# Redesigning a nanobody against a Salinicoccus DNA-binding protein

The target is a DNA-binding protein from Salinicoccus.

Target sequence: MPMFVAENEEQLLEVFKKVAKQIQPHQEKDERLYLSVKDFAKDTGISETFLRTHILYDDRFKRFVSQIDRKIYIKRHEGRRALEKIMDDYRR

Starting nanobody: QVQLQESGGGLVQAGGSLRLSCAASGITVSGNILAWYRQTPGKQRERIAIIFVEGQTSYVDSVKGRFTISRDDAKNTMYLQMNSLIPEDTAVYYCNLIEVTGDDADQFWGRGTQVTVSS

Here is the predicted structure of the unmutated complex.
Amino acid sequence: MPMFVAENEEQLLEVFKKVAKQIQPHQEKDERLYLSVKDFAKDTGISETFLRTHILYDDRFKRFVSQIDRKIYIKRHEGRRALEKIMDDYRR
Amino acid sequence: QVQLQESGGGLVQAGGSLRLSCAASGITVSGNILAWYRQTPGKQRERIAIIFVEGQTSYVDSVKGRFTISRDDAKNTMYLQMNSLIPEDTAVYYCNLIEVTGDDADQFWGRGTQVTVSS
């Protein structure tokens, strides 16, 4: 791609602006406070199955779980911290 | 139709033992989370014991060492062995089955069985 040649200062600035825009693409940060079981599994790297079978109703974790109708919501940051403590017990 | 039926409650002297049973129909105990709750008048229902799908158990401090939750998959029944009973254990005891599917959970409850511990 030979198009990075600029013939004057104005052209060079435009090329730099295009490159800077490509280097820092617009991205929305994921600021969700509550996650589904599926998304919490993705967020923490712990499988959905392990969460369902060991974690969701553990006393140390369930205080950060809400259920509206049948849908499960997990407080993202508090749930992550509780999960870390619980997983330390399974490492023994 | 899912049904949970508790049995084994009654009147017992302090220091005594009872074994509660919870028979399930319309759903299996295997593969699901099972728990015992109890409730005294004027208070919220409290989970006192839980057994997870792969058999790990957890108890509240007030019953740890005295109560044991278990299940018999062949009989499709959950149990609570209650030893060294004290008057503070007097309550209605409920069995609970939790079926978690994807991002959803369904809870099923028995009607409860009264346990009364006399001094």
């Amino acid at each position: 791609m030979p198009m990075f040649v600029a013939e004057n200062e104005e052209q060079l600035l435009e090329v730099f602006k295009k490159v800077a825009k490509q280097i820092q693409p617009h991205q929305e940060k994921d600021e969700r406070l509550y996650l589904s079981v599926k998304d919490f599994a993705k967020d923490t790297g712990i499988s959905e199955t392990f969460l369902r079978t060991h974690i969701l109703y553990d006393d140390r974790f369930k205080r950060f779980v809400s259920q509206i109708d049948r849908k499960i919501y997990i407080k993202r940051h508090e749930g992550r911290r509780a999960l870390e403590k619980i997983m330390d017990d399974y490492r023994r | 139709q899912v049904q949970l039926q508790e049995s084994g409650g009654g009147l017992v002297q302090a220091g005594g033992s009872l074994r509660l049973s919870c028979a399930a129909s319309g759903i299996t105990v295997s593969g699901n989370i099972l728990a015992w709750y109890r409730q005294t008048p004027g208070k919220q229902r409290e989970r006192i014991a839980i057994i997870f799908v792969e058999g790990q158990t957890s108890y509240v401090d007030s019953v740890k060492g005295r109560f044991t939750i278990s299940r018999d998959d062949a009989k499709n029944t959950m149990y609570l062995q209650m030893n060294s009973l004290i008057p503070e254990d007097t309550a209605v005891y409920y069995c609970n089955l939790i079926e978690v599917t994807g991002d959803d959970a369904d809870q099923f409850w028995g009607r409860g069985t009264q346990v009364t511990v006399s001094s």

All structures here are computer models, and every effect on binding is predicted by scoring them, not measured.

## The three binding loops

The first round makes Ile98→Trp/Val100→Tyr/Gly102→Glu in CDR3 (numbering runs sequentially along each chain). The starting nanobody has no reliable position on the target, so the old residues have no assignable contacts. The variant scores below it and is no easier to place. The starting design remains the parent, the best design so far, on which the next round builds.

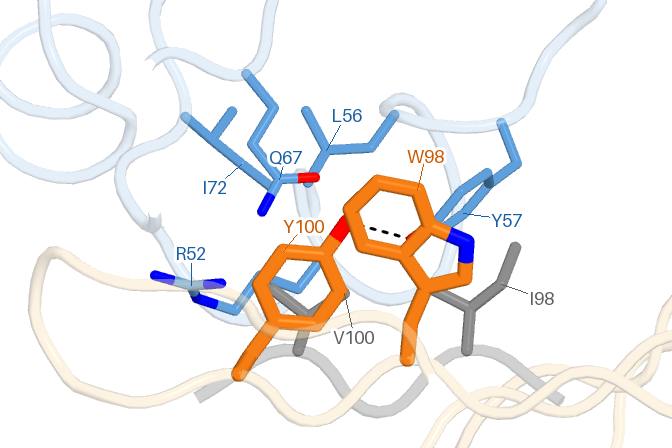
Val100→Tyr and Ile98→Trp, with old side chains gray, new ones orange, and target Arg52, Tyr57 and Ile72 among the residues in blue. These views use one predicted model apiece and draw its polar contacts as dashes; the text follows the consensus of the predictions, so the two can differ.

Val53→Gln puts an amide in place of a small hydrophobic CDR2 side chain whose partners are unknown. The result is a predicted loss, with no trustworthy model to explain it.

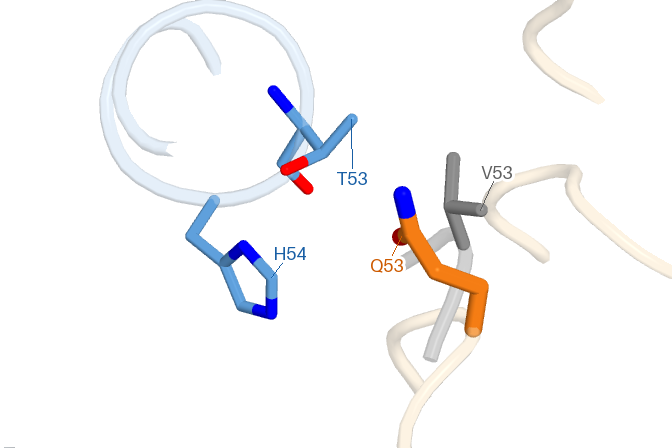
Val53→Gln, shown with target Thr53 and His54.

Ser58→Trp adds a bulky ring at another CDR2 position with undefined contacts. It is expected to reduce affinity, and the docking stays uncertain.

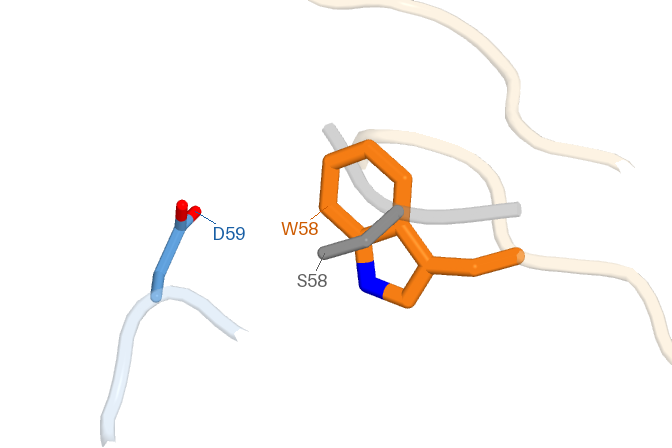
Ser58→Trp, shown with target Asp59.

In CDR1, Ile33→Gln makes a hydrophobic residue polar, again without known partners. This variant is inferior by the score and offers no dependable structure to interpret.

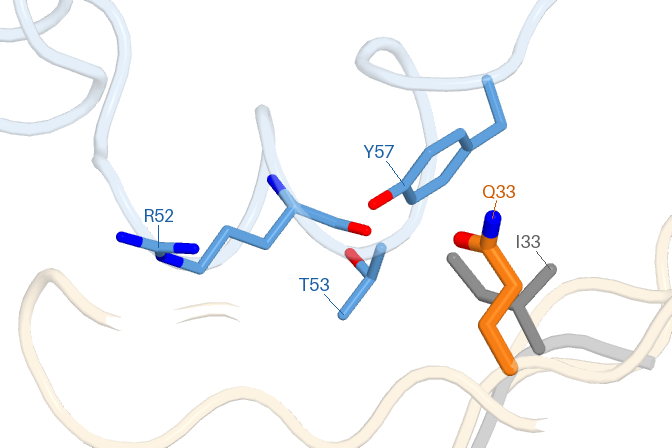
Ile33→Gln, shown with target Arg52, Thr53 and Tyr57.

Gln56→Arg gives CDR2 a positive charge in place of a neutral residue whose contacts are unresolved. It is expected to enhance affinity and becomes the parent. The nanobody now has a credible pose: Arg56 forms a salt bridge with target Asp58, hydrogen-bonds to the target's His54 backbone and Tyr90, and lies against that tyrosine. Pairing with the aspartate probably outweighs any repulsion from nearby target Arg60.

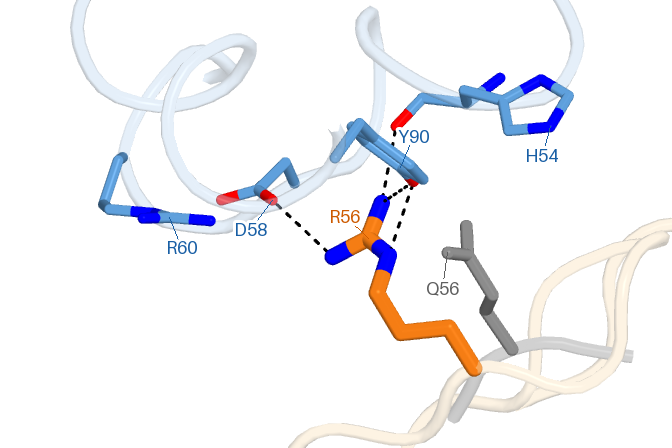
Gln56→Arg, shown with target His54, Asp58, Arg60 and Tyr90.

## CDR3 and the target around Arg70

Asp106→Asn neutralizes a residue that forms a salt bridge with target Arg70. The score is essentially unchanged, and the parent keeps its aspartate. Asn106 hydrogen-bonds to the same arginine, while binder Ala105 loses its backbone hydrogen bond to target Gln67. A neutral polar partner seems sufficient here.

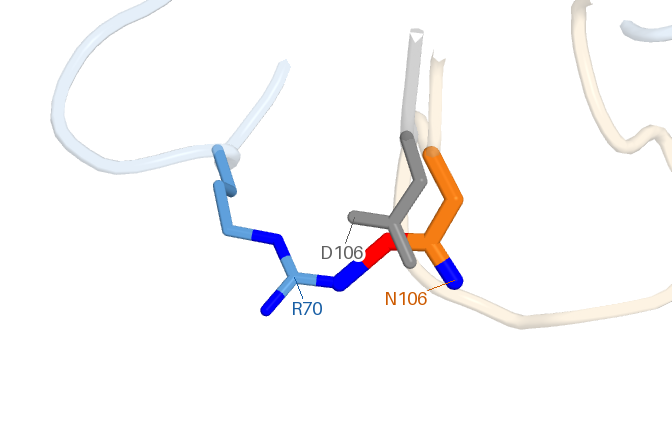
Asp106→Asn, shown with target Arg70.

Asp104→Tyr replaces another aspartate that pairs with target Arg70 and also rests against it. The predicted gain is large, and Tyr104 joins Arg56 in the parent. The tyrosine gives up the salt bridge but lies against both Arg70 and Lys71 of the target. These basic side chains have long hydrocarbon stems, which a broad ring plausibly covers better than a short carboxylate can.

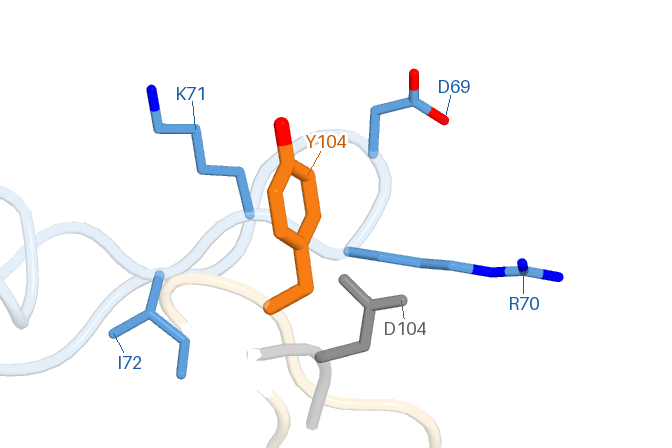
Asp104→Tyr, shown with target Asp69, Arg70, Lys71 and Ile72.

Next door comes Asp103→Ser. On the target, the aspartate touches Ser36 and Lys71, hydrogen-bonds to the backbone of Val37 and Lys38, and pairs main chain to main chain with Ile72, though it sits near negatively charged Glu48. Serine scores far below the parent. It keeps those hydrogen bonds but trades contact with target Ser36 and Lys71 for Val37. That packing may matter, as may a negative charge facing backbone amides at the start of a helix.

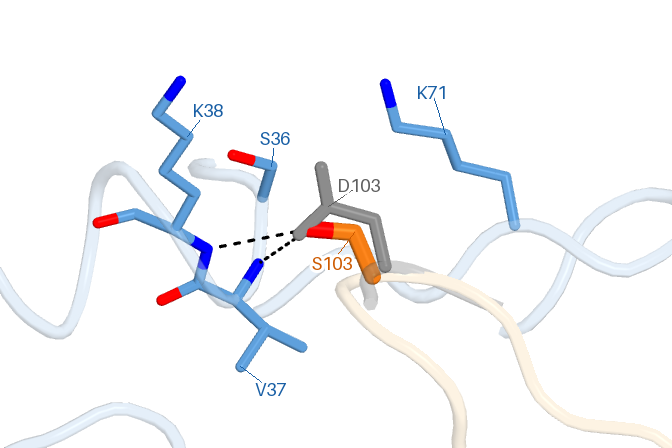
Asp103→Ser, shown with target Ser36, Val37, Lys38 and Lys71.

Tyr104→Thr removes the ring spanning target Arg70 and Lys71. A large predicted loss follows. Threonine reaches only the arginine, which suggests that the tyrosine's advantage comes from covering both residues.

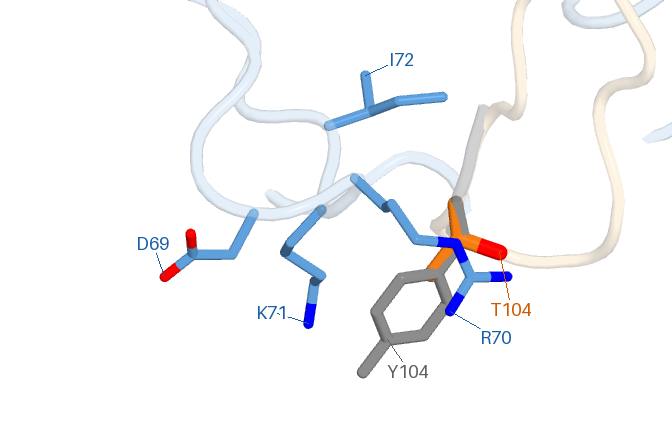
Tyr104→Thr, shown with target Arg70, Lys71 and their neighbors.

Asp103→Ile puts a branched hydrocarbon where the carboxylate meets the backbone of target Val37 and Lys38. It is expected to reduce affinity sharply. The complex can no longer be modelled with confidence, perhaps because this side chain cannot accept hydrogen bonds.

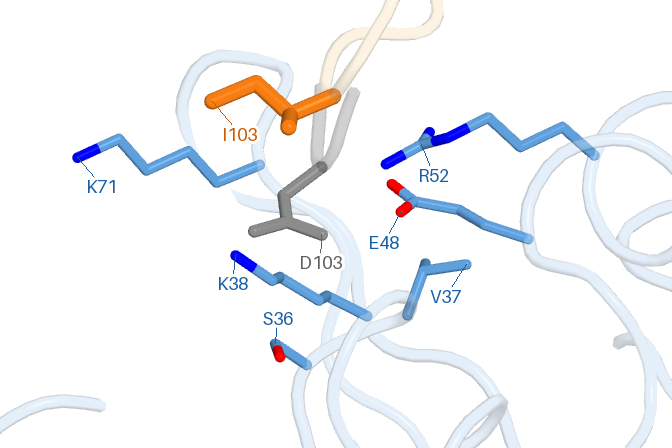
Asp103→Ile, shown with target Ser36, Val37, Lys38, Glu48 and Lys71.

## The Tyr57 surface and the CDR3 contacts

Ile50→Leu/Phe52→Ser/Asp103→Glu alters two loops. Binder Ile50 grazes target Tyr57, Phe52 rests on target His54, Tyr57 and Asp58, and Asp103 holds the target backbone at Val37 and Lys38. The combination is far inferior by the score. Leu50 stays marginal, Ser52 only brushes target Thr53, and binder Arg56 loses its bond to the target His54 backbone. Glu103 retains the aspartate's hydrogen bonds and remains near target Glu48. Lost CDR2 packing or the longer acid could be responsible, but the round cannot separate them.

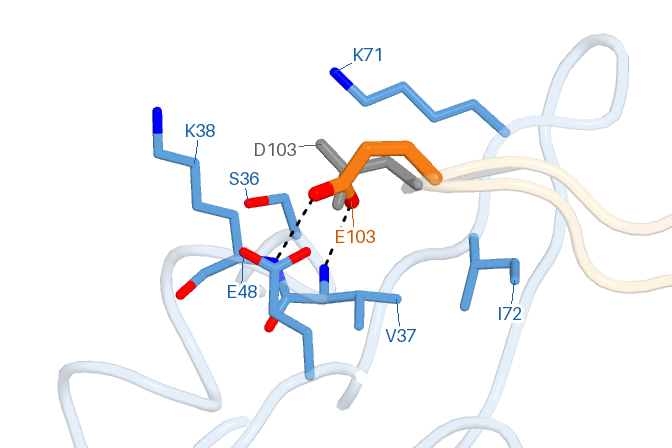
Asp103→Glu, shown with target Val37, Lys38, Glu48, Lys71 and Ile72.

Gln107→His changes a CDR3 residue at the fringe of target Tyr57 and Gln67. It scores level with the parent and is not kept. Histidine makes the same faint contacts, so this position probably contributes little.

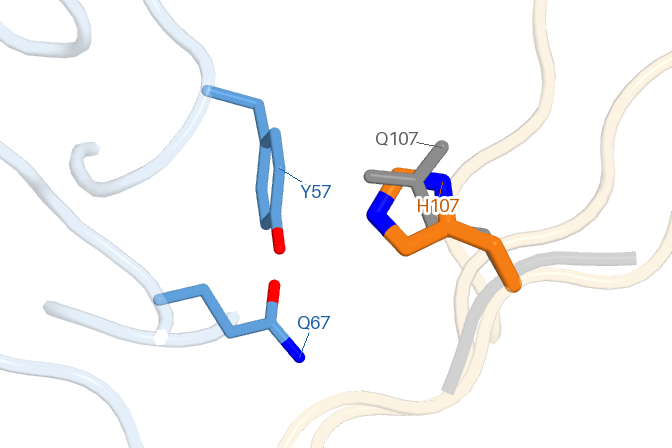
Gln107→His, shown with target Tyr57 and Gln67.

Glu54→Asn/Asp103→Met/Ala105→Trp revisits the backbone-binding aspartate along with two other residues. Binder Glu54 touches and hydrogen-bonds to target His54, while Ala105 sits against target Ile72 and bonds through its backbone to target Gln67 and Arg70. The predicted loss is large, and no reliable pose remains. Losing Asp103 may be enough to explain this, though tryptophan could also crowd the alanine's site.

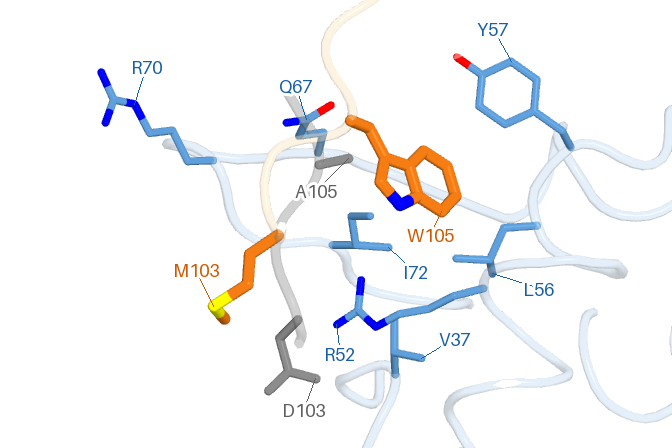
Ala105→Trp and Asp103→Met, shown with target Val37, Gln67, Arg70 and Ile72.

In Val53→Lys/Tyr104→Gln/Gln107→Val, the outgoing valine contacts target Thr53, the tyrosine covers target Arg70 and Lys71, and the glutamine skims target Tyr57 and Gln67. The variant scores far below the parent. Lys53 still meets the threonine, Val107 remains peripheral, and binder Asp103 gains a salt bridge with target Lys71. Gln104 touches and hydrogen-bonds to target Arg70 but misses the lysine. As with Thr104, the missing ring is a likely cause, although it is not isolated here.

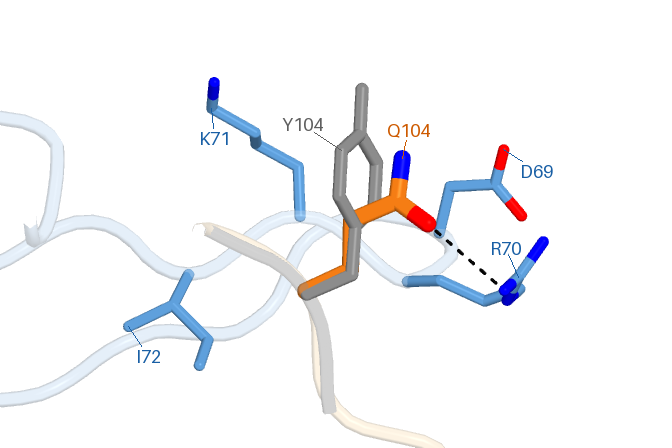
Tyr104→Gln, shown with target Asp69, Arg70, Lys71 and Ile72.

Arg56→Phe/Gly102→Ser/Tyr104→Val replaces the arginine bonded to target His54, Asp58 and Tyr90, a glycine just reaching target Val37, and the tyrosine over target Arg70 and Lys71. Affinity is expected to fall steeply. The docking becomes uncertain, so contacts offer no explanation, but both previously favorable replacements are gone.

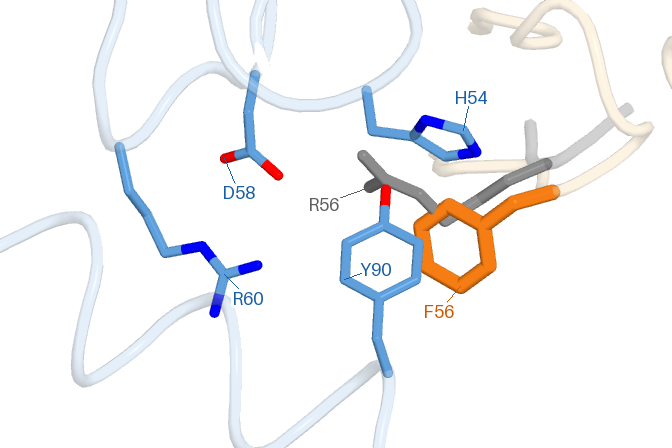
Arg56→Phe, shown with target His54, Asp58, Arg60 and Tyr90.

## The target from Arg52 to Asp59

The next round makes Phe52→Leu/Glu54→Ala/Gln107→His. In the parent, the phenylalanine lies on target His54, Tyr57 and Asp58, the glutamate hydrogen-bonds to that histidine, and the glutamine grazes target Tyr57 and Gln67. This variant is superior by the score, and all three replacements enter the parent.

Leu52 keeps the ring's partners, while Ala54 touches target His54 and makes a main-chain hydrogen bond with target Thr53. New hydrogen bonds join the binder's Gly31 backbone to target Arg52 and binder Ser58 to target Asp59. Binder Arg47 and Arg56 lose their bonds to the target backbone at Tyr57 and His54, respectively, but Arg47 also escapes the like charge of target Lys62. Smaller side chains may let CDR2 settle differently. His107 stays peripheral and was neutral alone, which points toward the CDR2 pair without distinguishing between them.

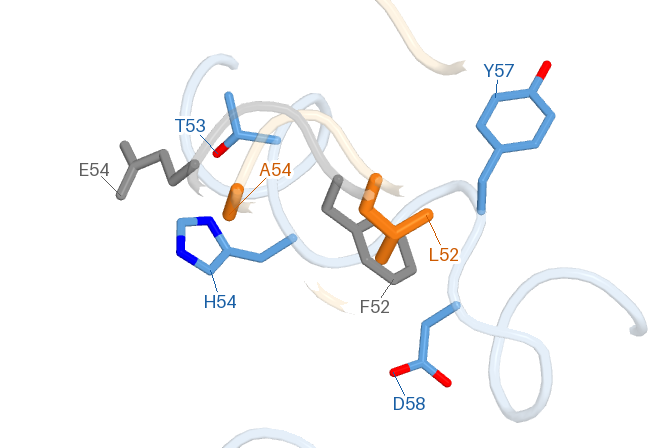
Phe52→Leu and Glu54→Ala, shown with target Thr53, His54, Tyr57 and Asp58.

Gly31→Phe/Ser58→Gly/Val100→Pro changes the residues newly bonded to target Arg52 and Asp59, plus a valine resting against that arginine. The outcome is a predicted loss, so the parent stands. Phe31 finds no stable contact, Gly58 hardly reaches the aspartate, and Pro100 preserves contact with the arginine. Like charges also approach: binder Arg47 meets target Lys62, and binder Asp103 nears target Glu48. Both lost hydrogen bonds and added repulsion may contribute.

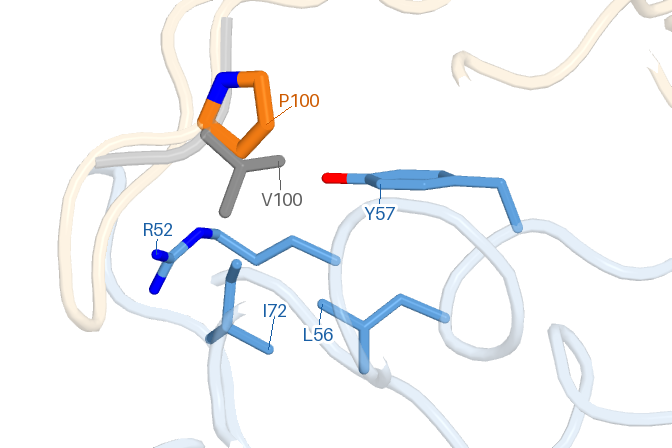
Val100→Pro, shown with target Arg52, Leu56, Tyr57 and Ile72.

## The whole interface

The best design carries Phe52→Leu/Glu54→Ala/Gln56→Arg/Asp104→Tyr/Gln107→His. It scores far above the starting nanobody and has a confidently predicted interface.

Final sequence: QVQLQESGGGLVQAGGSLRLSCAASGITVSGNILAWYRQTPGKQRERIAIILVAGRTSYVDSVKGRFTISRDDAKNTMYLQMNSLIPEDTAVYYCNLIEVTGDYADHFWGRGTQVTVSS

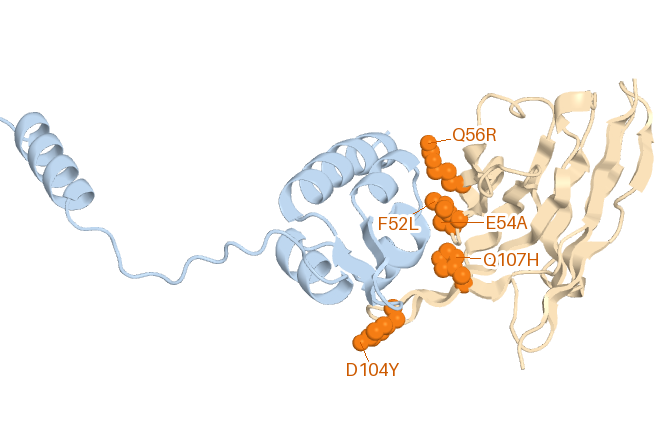
The final complex, with the target pale blue, the binder pale orange, and side chains that differ from the start as orange spheres.

The predictions favor a CDR3 whose backbone pairs with target Arg70 and Ile72, with aspartate at binder position 103 facing the backbone of target Val37 and Lys38, and an aromatic ring at 104 covering target Arg70 and Lys71. Binder position 106 accepts aspartate or asparagine, and 107 glutamine or histidine.

In CDR2, they favor arginine at 56 to pair with target Asp58, and leucine at 52 together with alanine at 54. Hydrophobic binder residues Ile33, Ile50, Leu52 and Ile98 gather around target Tyr57, while binder Ser58 and framework Arg47 engage target Asp59.

The clearest things to avoid are an uncharged residue at binder position 103 and a small one at 104. Combined replacements also argue, less directly, against shrinking binder residue 52 to serine or giving up the hydrogen bonds of binder Gly31 and Ser58.